Nanobody mutations at the surface of TraP

A lone glutamate stood out among the leucines, glycines and other mostly uncharged residues of the site studied on TraP, a putative bacterial transcriptional regulator. All structures were computer models, and each effect on binding was predicted from them rather than measured.

Target sequence: MKEAVGRRLTLEASRLGLTGTETAAGIGCSRRTWCYYEAGKSCPDAVALARLDKLGFDVLYVITGRRSEAL

Starting nanobody (VHH): QVQLVESGGGLVQPGGSLRLSCAASGFTFSTYSMTWVRQAPGKGPEWIAVIVGNGYTIRTDSTKGRFTISRDNAKNTLYLQMTSLKPEDTALYYCAKSGGRGEKPGYDYRGPGTQVTVSS

Folding the sequences together gives this model.
Amino acid sequence: MKEAVGRRLTLEASRLGLTGTETAAGIGCSRRTWCYYEAGKSCPDAVALARLDKLGFDVLYVITGRRSEAL
Amino acid sequence: QVQLVESGGGLVQPGGSLRLSCAASGFTFSTYSMTWVRQAPGKGPEWIAVIVGNGYTIRTDSTKGRFTISRDNAKNTLYLQMTSLKPEDTALYYCAKSGGRGEKPGYDYRGPGTQVTVSS
């Protein structure tokens, strides 16, 4: 589960054209914390997911593997 | 095909302001994240700010909020508004286009850059 979330975080950063350093800066975490999220060693909490949403991450996809549809 | 051409650099006194422009062509500008990067003599490149295709911006902490990235998708142009310039801001400033490949590599094209020199 955590590994799948981490992989989808990496895929979303790639889709958006963001480096890990830029993403970490964008959500207010350290680069090390971001690496942990991508590796599946820890998961973003609800606040971090909200910040990722502001960057343009598809948070439904990150959590579930299912893409958001236009609402 | 992809071209990025920076302009607006020059010599400016400490405390001054400059607006850098990056004219883009050869790709669908509005869909890509765009980044300003600077490189001072003898140092490695330092990212300054990124603007995502959706318009969201992220800035490096080292400039302490003095630099603002923006884009005009109708003109295919990226901007960096710099204020309160300091001698340590002296560098070659260039824009970079994301490749959409995640962390490695982060950018697939960069421009030749425009020189900014902050000196009394």

Residues were numbered sequentially along each chain, not by an antibody scheme. In the starting model, the binder's framework Trp47 lay against target Thr21, Glu22 and Ala25, while CDR2 covered target Leu18 and Leu55. Each mutant was made from the current lead, initially this nanobody, and compared with it.

1. Aspartate in place of Thr31 (CDR1), with glutamate in place of Arg101 (CDR3), lowered predicted affinity. Thr31 had made no steady contact, whereas Arg101 had formed a backbone hydrogen bond with target Ser14. The mutant could not be placed reliably, and the effects of the two acidic residues were not separable.

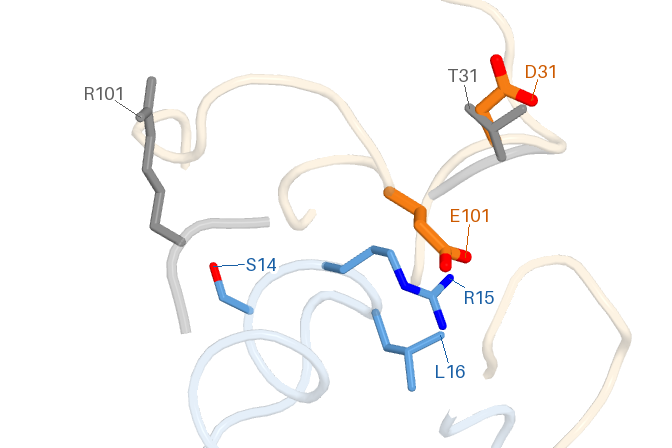
Asp31 and Glu101 (orange) and the old side chains (gray) are overlaid on the earlier pose near target Ser14, Arg15 and Leu16 (blue). Only one of the repeated predictions is pictured each time, with dashes for its possible hydrogen bonds; only those that persist from model to model count as bonds in the text.

2. A mutant with phenylalanine in place of Asn54 (CDR2) and serine in place of Gly102 (CDR3) underperformed in silico. Asn54 had hydrogen-bonded to the backbone of target Leu55, while Gly102 only grazed target Ser14. A phenyl ring cannot supply that bond, a possible cause, though the new pose was uncertain.

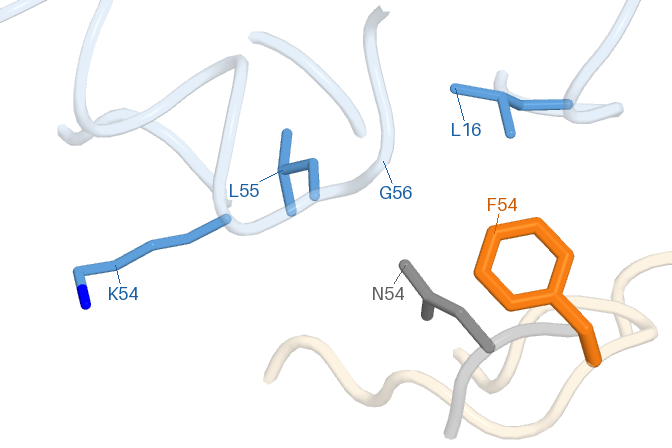
Phenylalanine in place of Asn54, near target Leu16, Lys54, Leu55 and Gly56.

3. Predicted affinity was lower with tyrosine in place of both Ser33 (CDR1) and Gly106 (CDR3). Ser33 had rested on target Gly17 and hydrogen-bonded to the Leu16 backbone; Gly106 had scarcely reached target Thr19. No dependable pose emerged, perhaps because one or both rings lacked room.

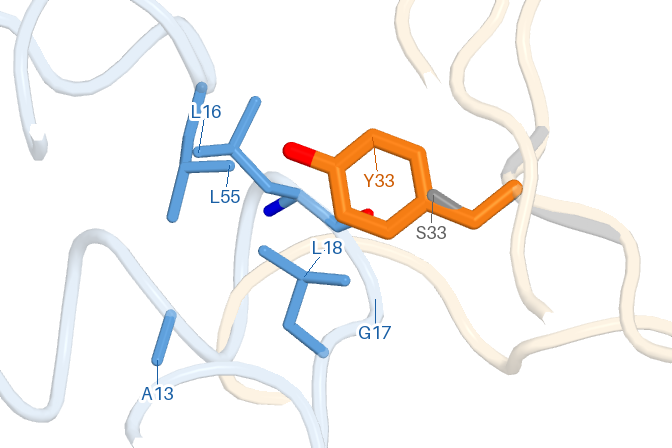
Tyrosine in place of Ser33, overlaid on the earlier pose near target Leu16, Gly17 and Leu18.

4. Arginine in place of Thr35 (CDR1) gave much higher predicted affinity, and this mutant became the current lead. Threonine had only brushed target Glu22. Arginine formed a salt bridge with it and a hydrogen bond to the target's Gly17 backbone, and binder Trp47 gained a hydrogen bond to Glu22. The long, positive side chain probably succeeded by reaching both the carboxylate and the loop.

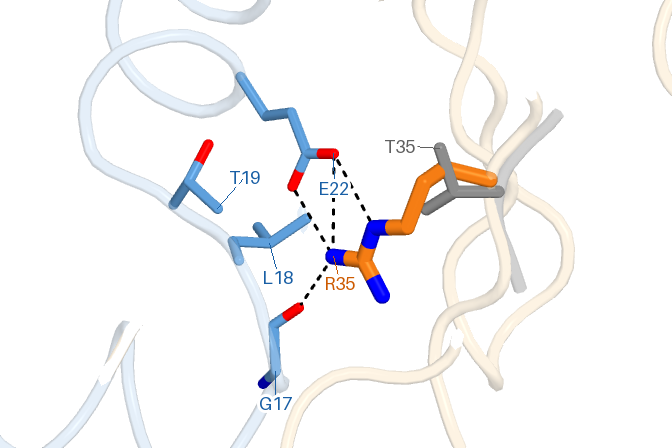
Arginine in place of Thr35, near target Gly17, Leu18, Thr19 and Glu22.

5. With histidine in place of Val50 (CDR2), predicted affinity was far lower. Valine had sat against target Leu18 and Glu22. The mutant had no reliable pose, suggesting that a larger, polar ring fitted this spot poorly.

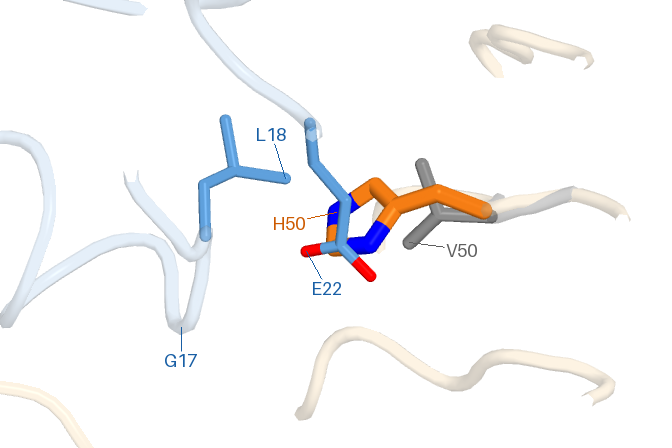
Histidine in place of Val50, overlaid on the earlier pose near target Gly17, Leu18 and Glu22.

6. Threonine in place of Arg35, with glutamate in place of Arg101, strongly underperformed in silico. No convincing complex was modelled. Arg101 had made only glancing contact with target Arg15, so losing the bonds from Arg35 to target Gly17 and Glu22 was the likelier cause.

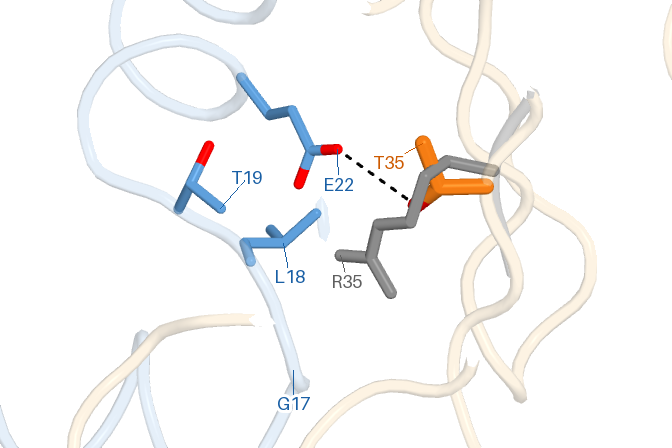
Threonine in place of Arg35, near target Gly17, Leu18, Thr19 and Glu22.

7. Leucine in place of Ile58 (CDR2) lowered predicted affinity. It kept contact with target Gly26 and Leu55 but lost Ala25, and binder Val52 no longer met target Leu18. Since the two side chains are isomers, their branching apparently mattered.

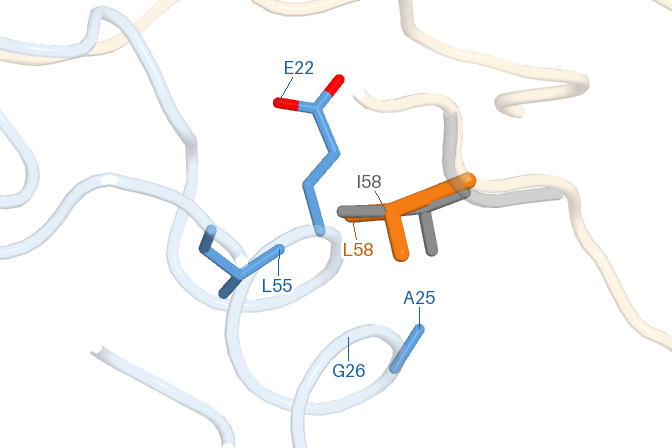
Leucine in place of Ile58, near target Glu22, Ala25, Gly26 and Leu55.

8. Predicted affinity was much lower with threonine in place of Arg35 and leucine in place of Tyr107 (CDR3). The pair removed both the arginine's salt bridge and the tyrosine's hydrogen bond to target Glu22, and the pose became uncertain. Judging from mutant 4, losing arginine could have sufficed.

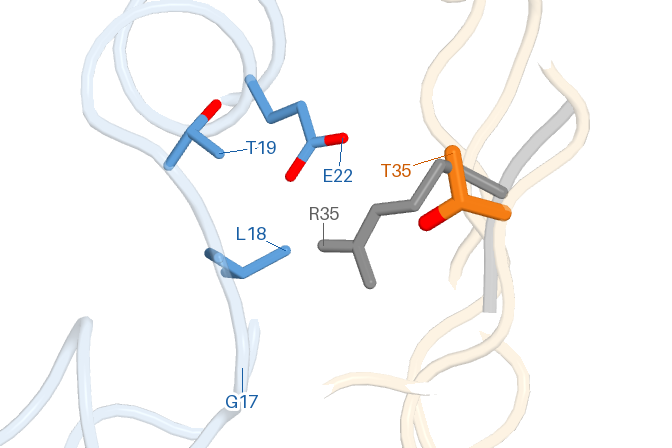
Threonine in place of Arg35, with target Gly17, Leu18, Thr19 and Glu22.

9. Isoleucine in place of Val50 underperformed in silico. It still touched target Leu18 but no longer Glu22. Together with the histidine result, this suggested little room for anything larger than valine.

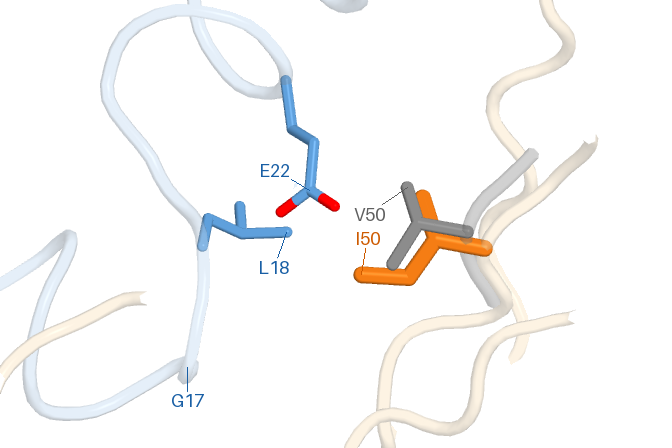
Isoleucine in place of Val50, near target Gly17, Leu18 and Glu22.

10. Asparagine in place of Tyr107 left predicted affinity essentially unchanged and was not kept. Tyrosine had lain against target Thr19 and Glu22 and hydrogen-bonded to the latter, whereas asparagine made no steady contact. Those interactions seemed dispensable, perhaps because binder Arg35 and Trp47 already engaged the carboxylate.

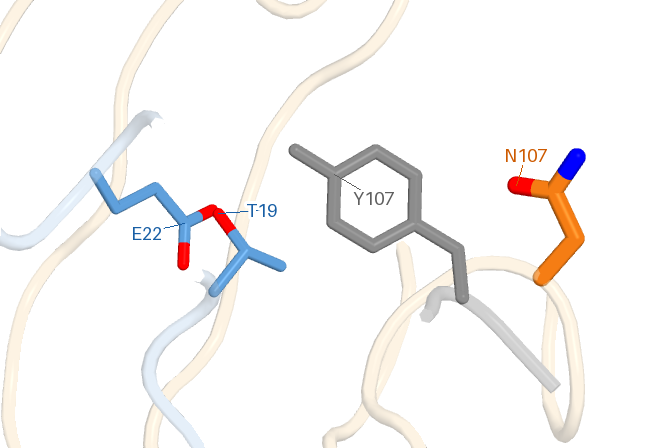
Asparagine in place of Tyr107, near target Thr19 and Glu22.

11. Alanine in place of Gly53 (CDR2), with histidine in place of Tyr107, outperformed the current lead in silico, and both mutations were carried forward. Position 53 had no steady target contact before or after, and histidine gave up those of tyrosine. The contacts did not explain the gain, and neither mutation could be credited alone.

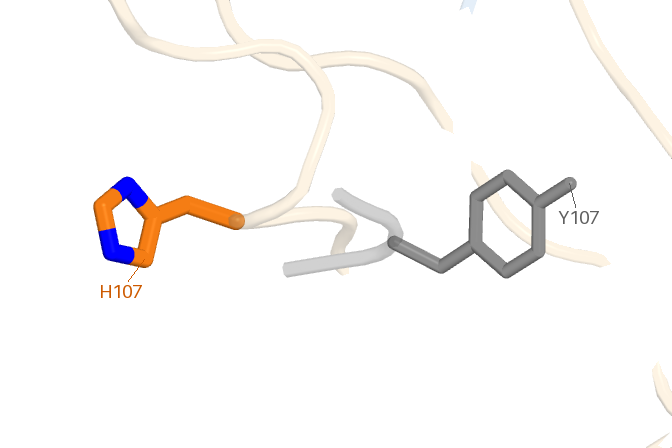
Histidine in place of Tyr107, with the old binder overlaid on the new pose and no target residue close enough to draw.

12. Predicted affinity was far higher with valine in place of Tyr56 (CDR2), which joined the current lead. Tyrosine had leaned on target Lys54 and Leu55, while valine touched only Leu55. New packing appeared elsewhere: binder Arg35 on target Glu22, binder Val52 on target Leu16, and binder Ile58 on target Leu18. The smaller side chain may have let its neighbours settle closer.

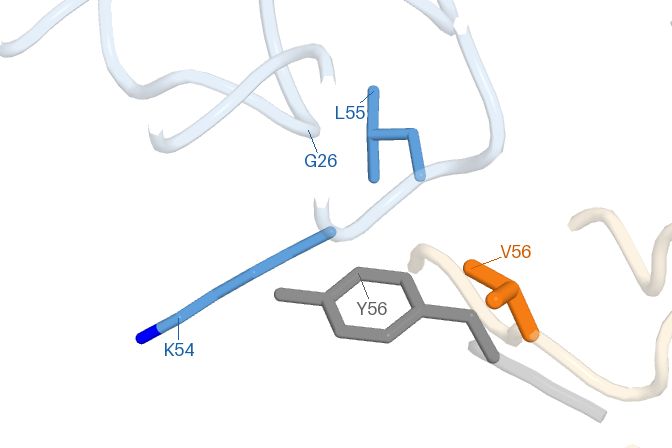
Valine in place of Tyr56, near target Gly26, Lys54 and Leu55.

13. A mutant with phenylalanine in place of Val56 and asparagine in place of Ile58 underperformed by a wide margin in silico. Val56 had contacted target Leu55, and Ile58 had spanned target Leu18, Ala25, Gly26 and Leu55. The mutant could not be positioned with confidence; renewed bulk at 56, polarity at 58, or both may have disrupted this hydrophobic patch.

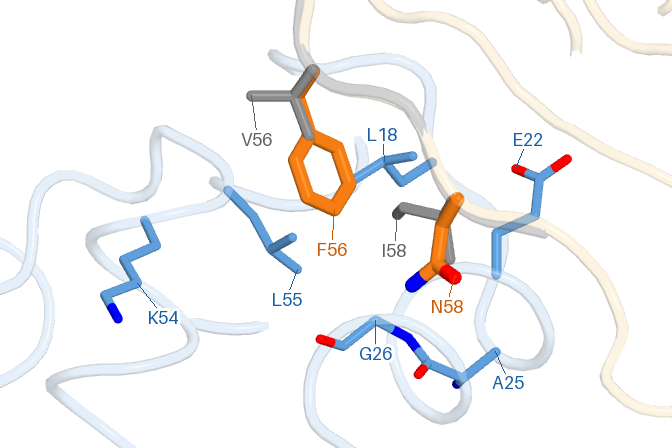
Phenylalanine in place of Val56 and asparagine in place of Ile58, overlaid on the earlier pose near target Leu18, Ala25, Gly26 and Leu55.

14. Tyrosine in place of Arg35 gave much lower predicted affinity. The pose was unreliable, and a neutral, rigid ring presumably could not reproduce arginine's link between target Glu22 and Gly17.

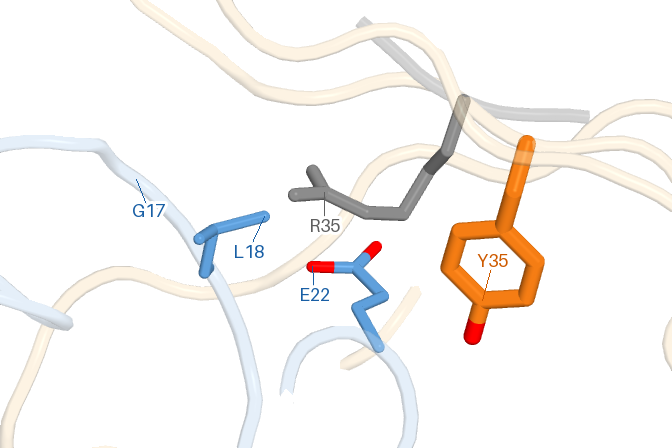
Tyrosine in place of Arg35, near target Gly17, Leu18 and Glu22.

15. Lysine in place of Arg35 underperformed in silico. It preserved the salt bridge to target Glu22 and the hydrogen bond to Gly17. However, binder Trp47 lost its hydrogen bond to Glu22, and binder Ser33 and Val50 lost their packing against target Gly17 and Leu18, respectively. Arginine's flat guanidinium group probably supported the surrounding fit in a way that charge alone did not.

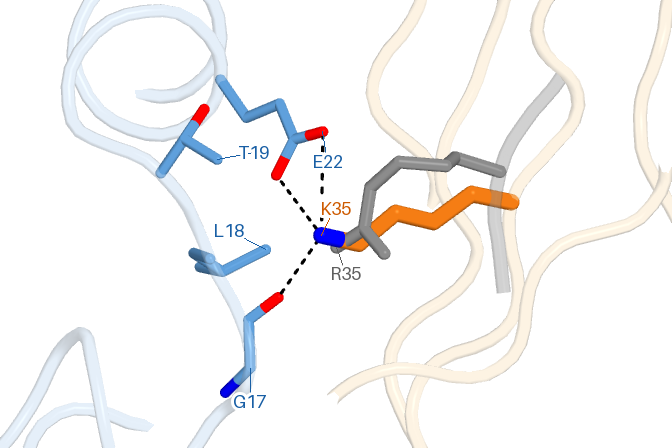
Lysine in place of Arg35, near target Gly17, Leu18, Thr19 and Glu22.

16. With threonine in place of Arg35 and glycine in place of Arg101, predicted affinity was far lower. Threonine hardly reached target Glu22 and made neither of arginine's bonds. Position 101 went from no steady contact to grazing target Ser14, so the loss most plausibly arose at position 35.

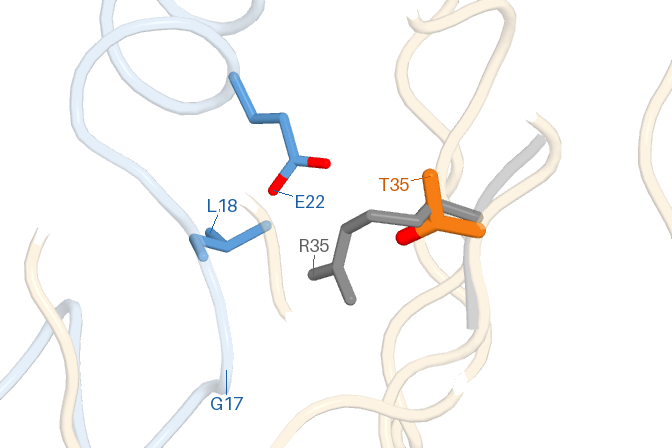
Threonine in place of Arg35, near target Gly17, Leu18 and Glu22.

17. Histidine in place of Arg35 greatly underperformed in silico. No trustworthy pose was found. Being shorter and mostly uncharged at neutral pH, histidine was probably unable to replace the bonds to target Glu22 and Gly17.

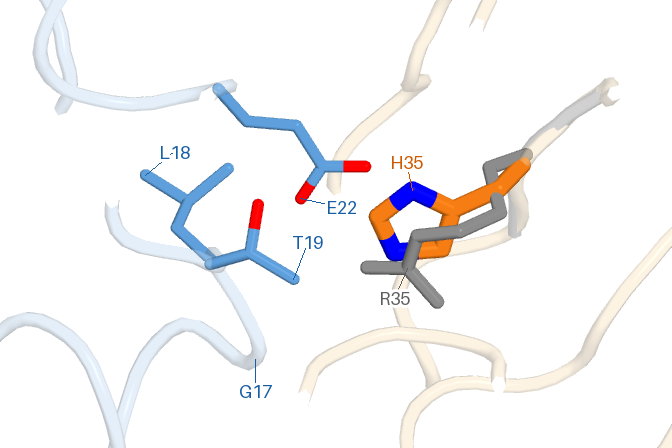
Histidine in place of Arg35, overlaid on the earlier pose near target Gly17, Leu18, Thr19 and Glu22.

The best design overall was mutant 12, carrying Arg35, Ala53, Val56 and His107. Its interface was modelled with confidence, and its predicted affinity was far higher than that of the starting nanobody.

Final sequence: QVQLVESGGGLVQPGGSLRLSCAASGFTFSTYSMRWVRQAPGKGPEWIAVIVANGVTIRTDSTKGRFTISRDNAKNTLYLQMTSLKPEDTALYYCAKSGGRGEKPGHDYRGPGTQVTVSS

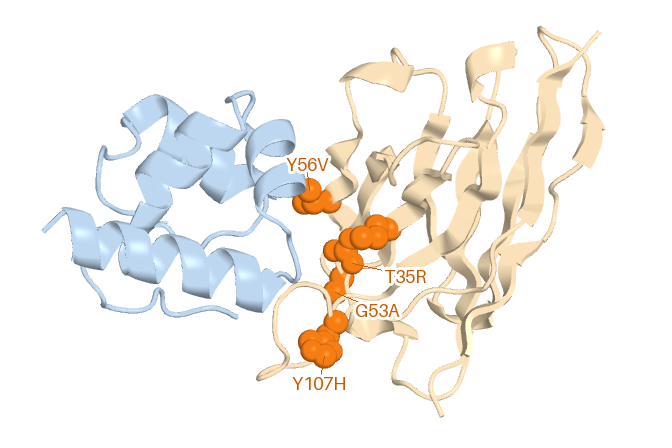
The final complex, with the target pale blue, the binder pale orange and the side chains that differ from the start as orange spheres.

Above all, the predictions favored arginine at binder position 35, linking target Glu22 to the Gly17 backbone, with binder Trp47 also bonding to the glutamate. Lysine was a partial substitute, while threonine, tyrosine and histidine fared far worse. Over target Leu16, Leu18 and Leu55, the preferred binder surface was compact, hydrophobic and beta-branched: valine at 50 and 56 and isoleucine at 58, beside the unvaried Val52. Larger residues at 50, an aromatic ring at 56 and leucine at 58 were disfavored, as was asparagine at 58 in a double mutant. The small, polar Ser33 and Asn54 of the binder bonded to the target backbone and appeared worth keeping, although each was changed only alongside another mutation. Direct contact from binder position 107 appeared unnecessary with Arg35 present.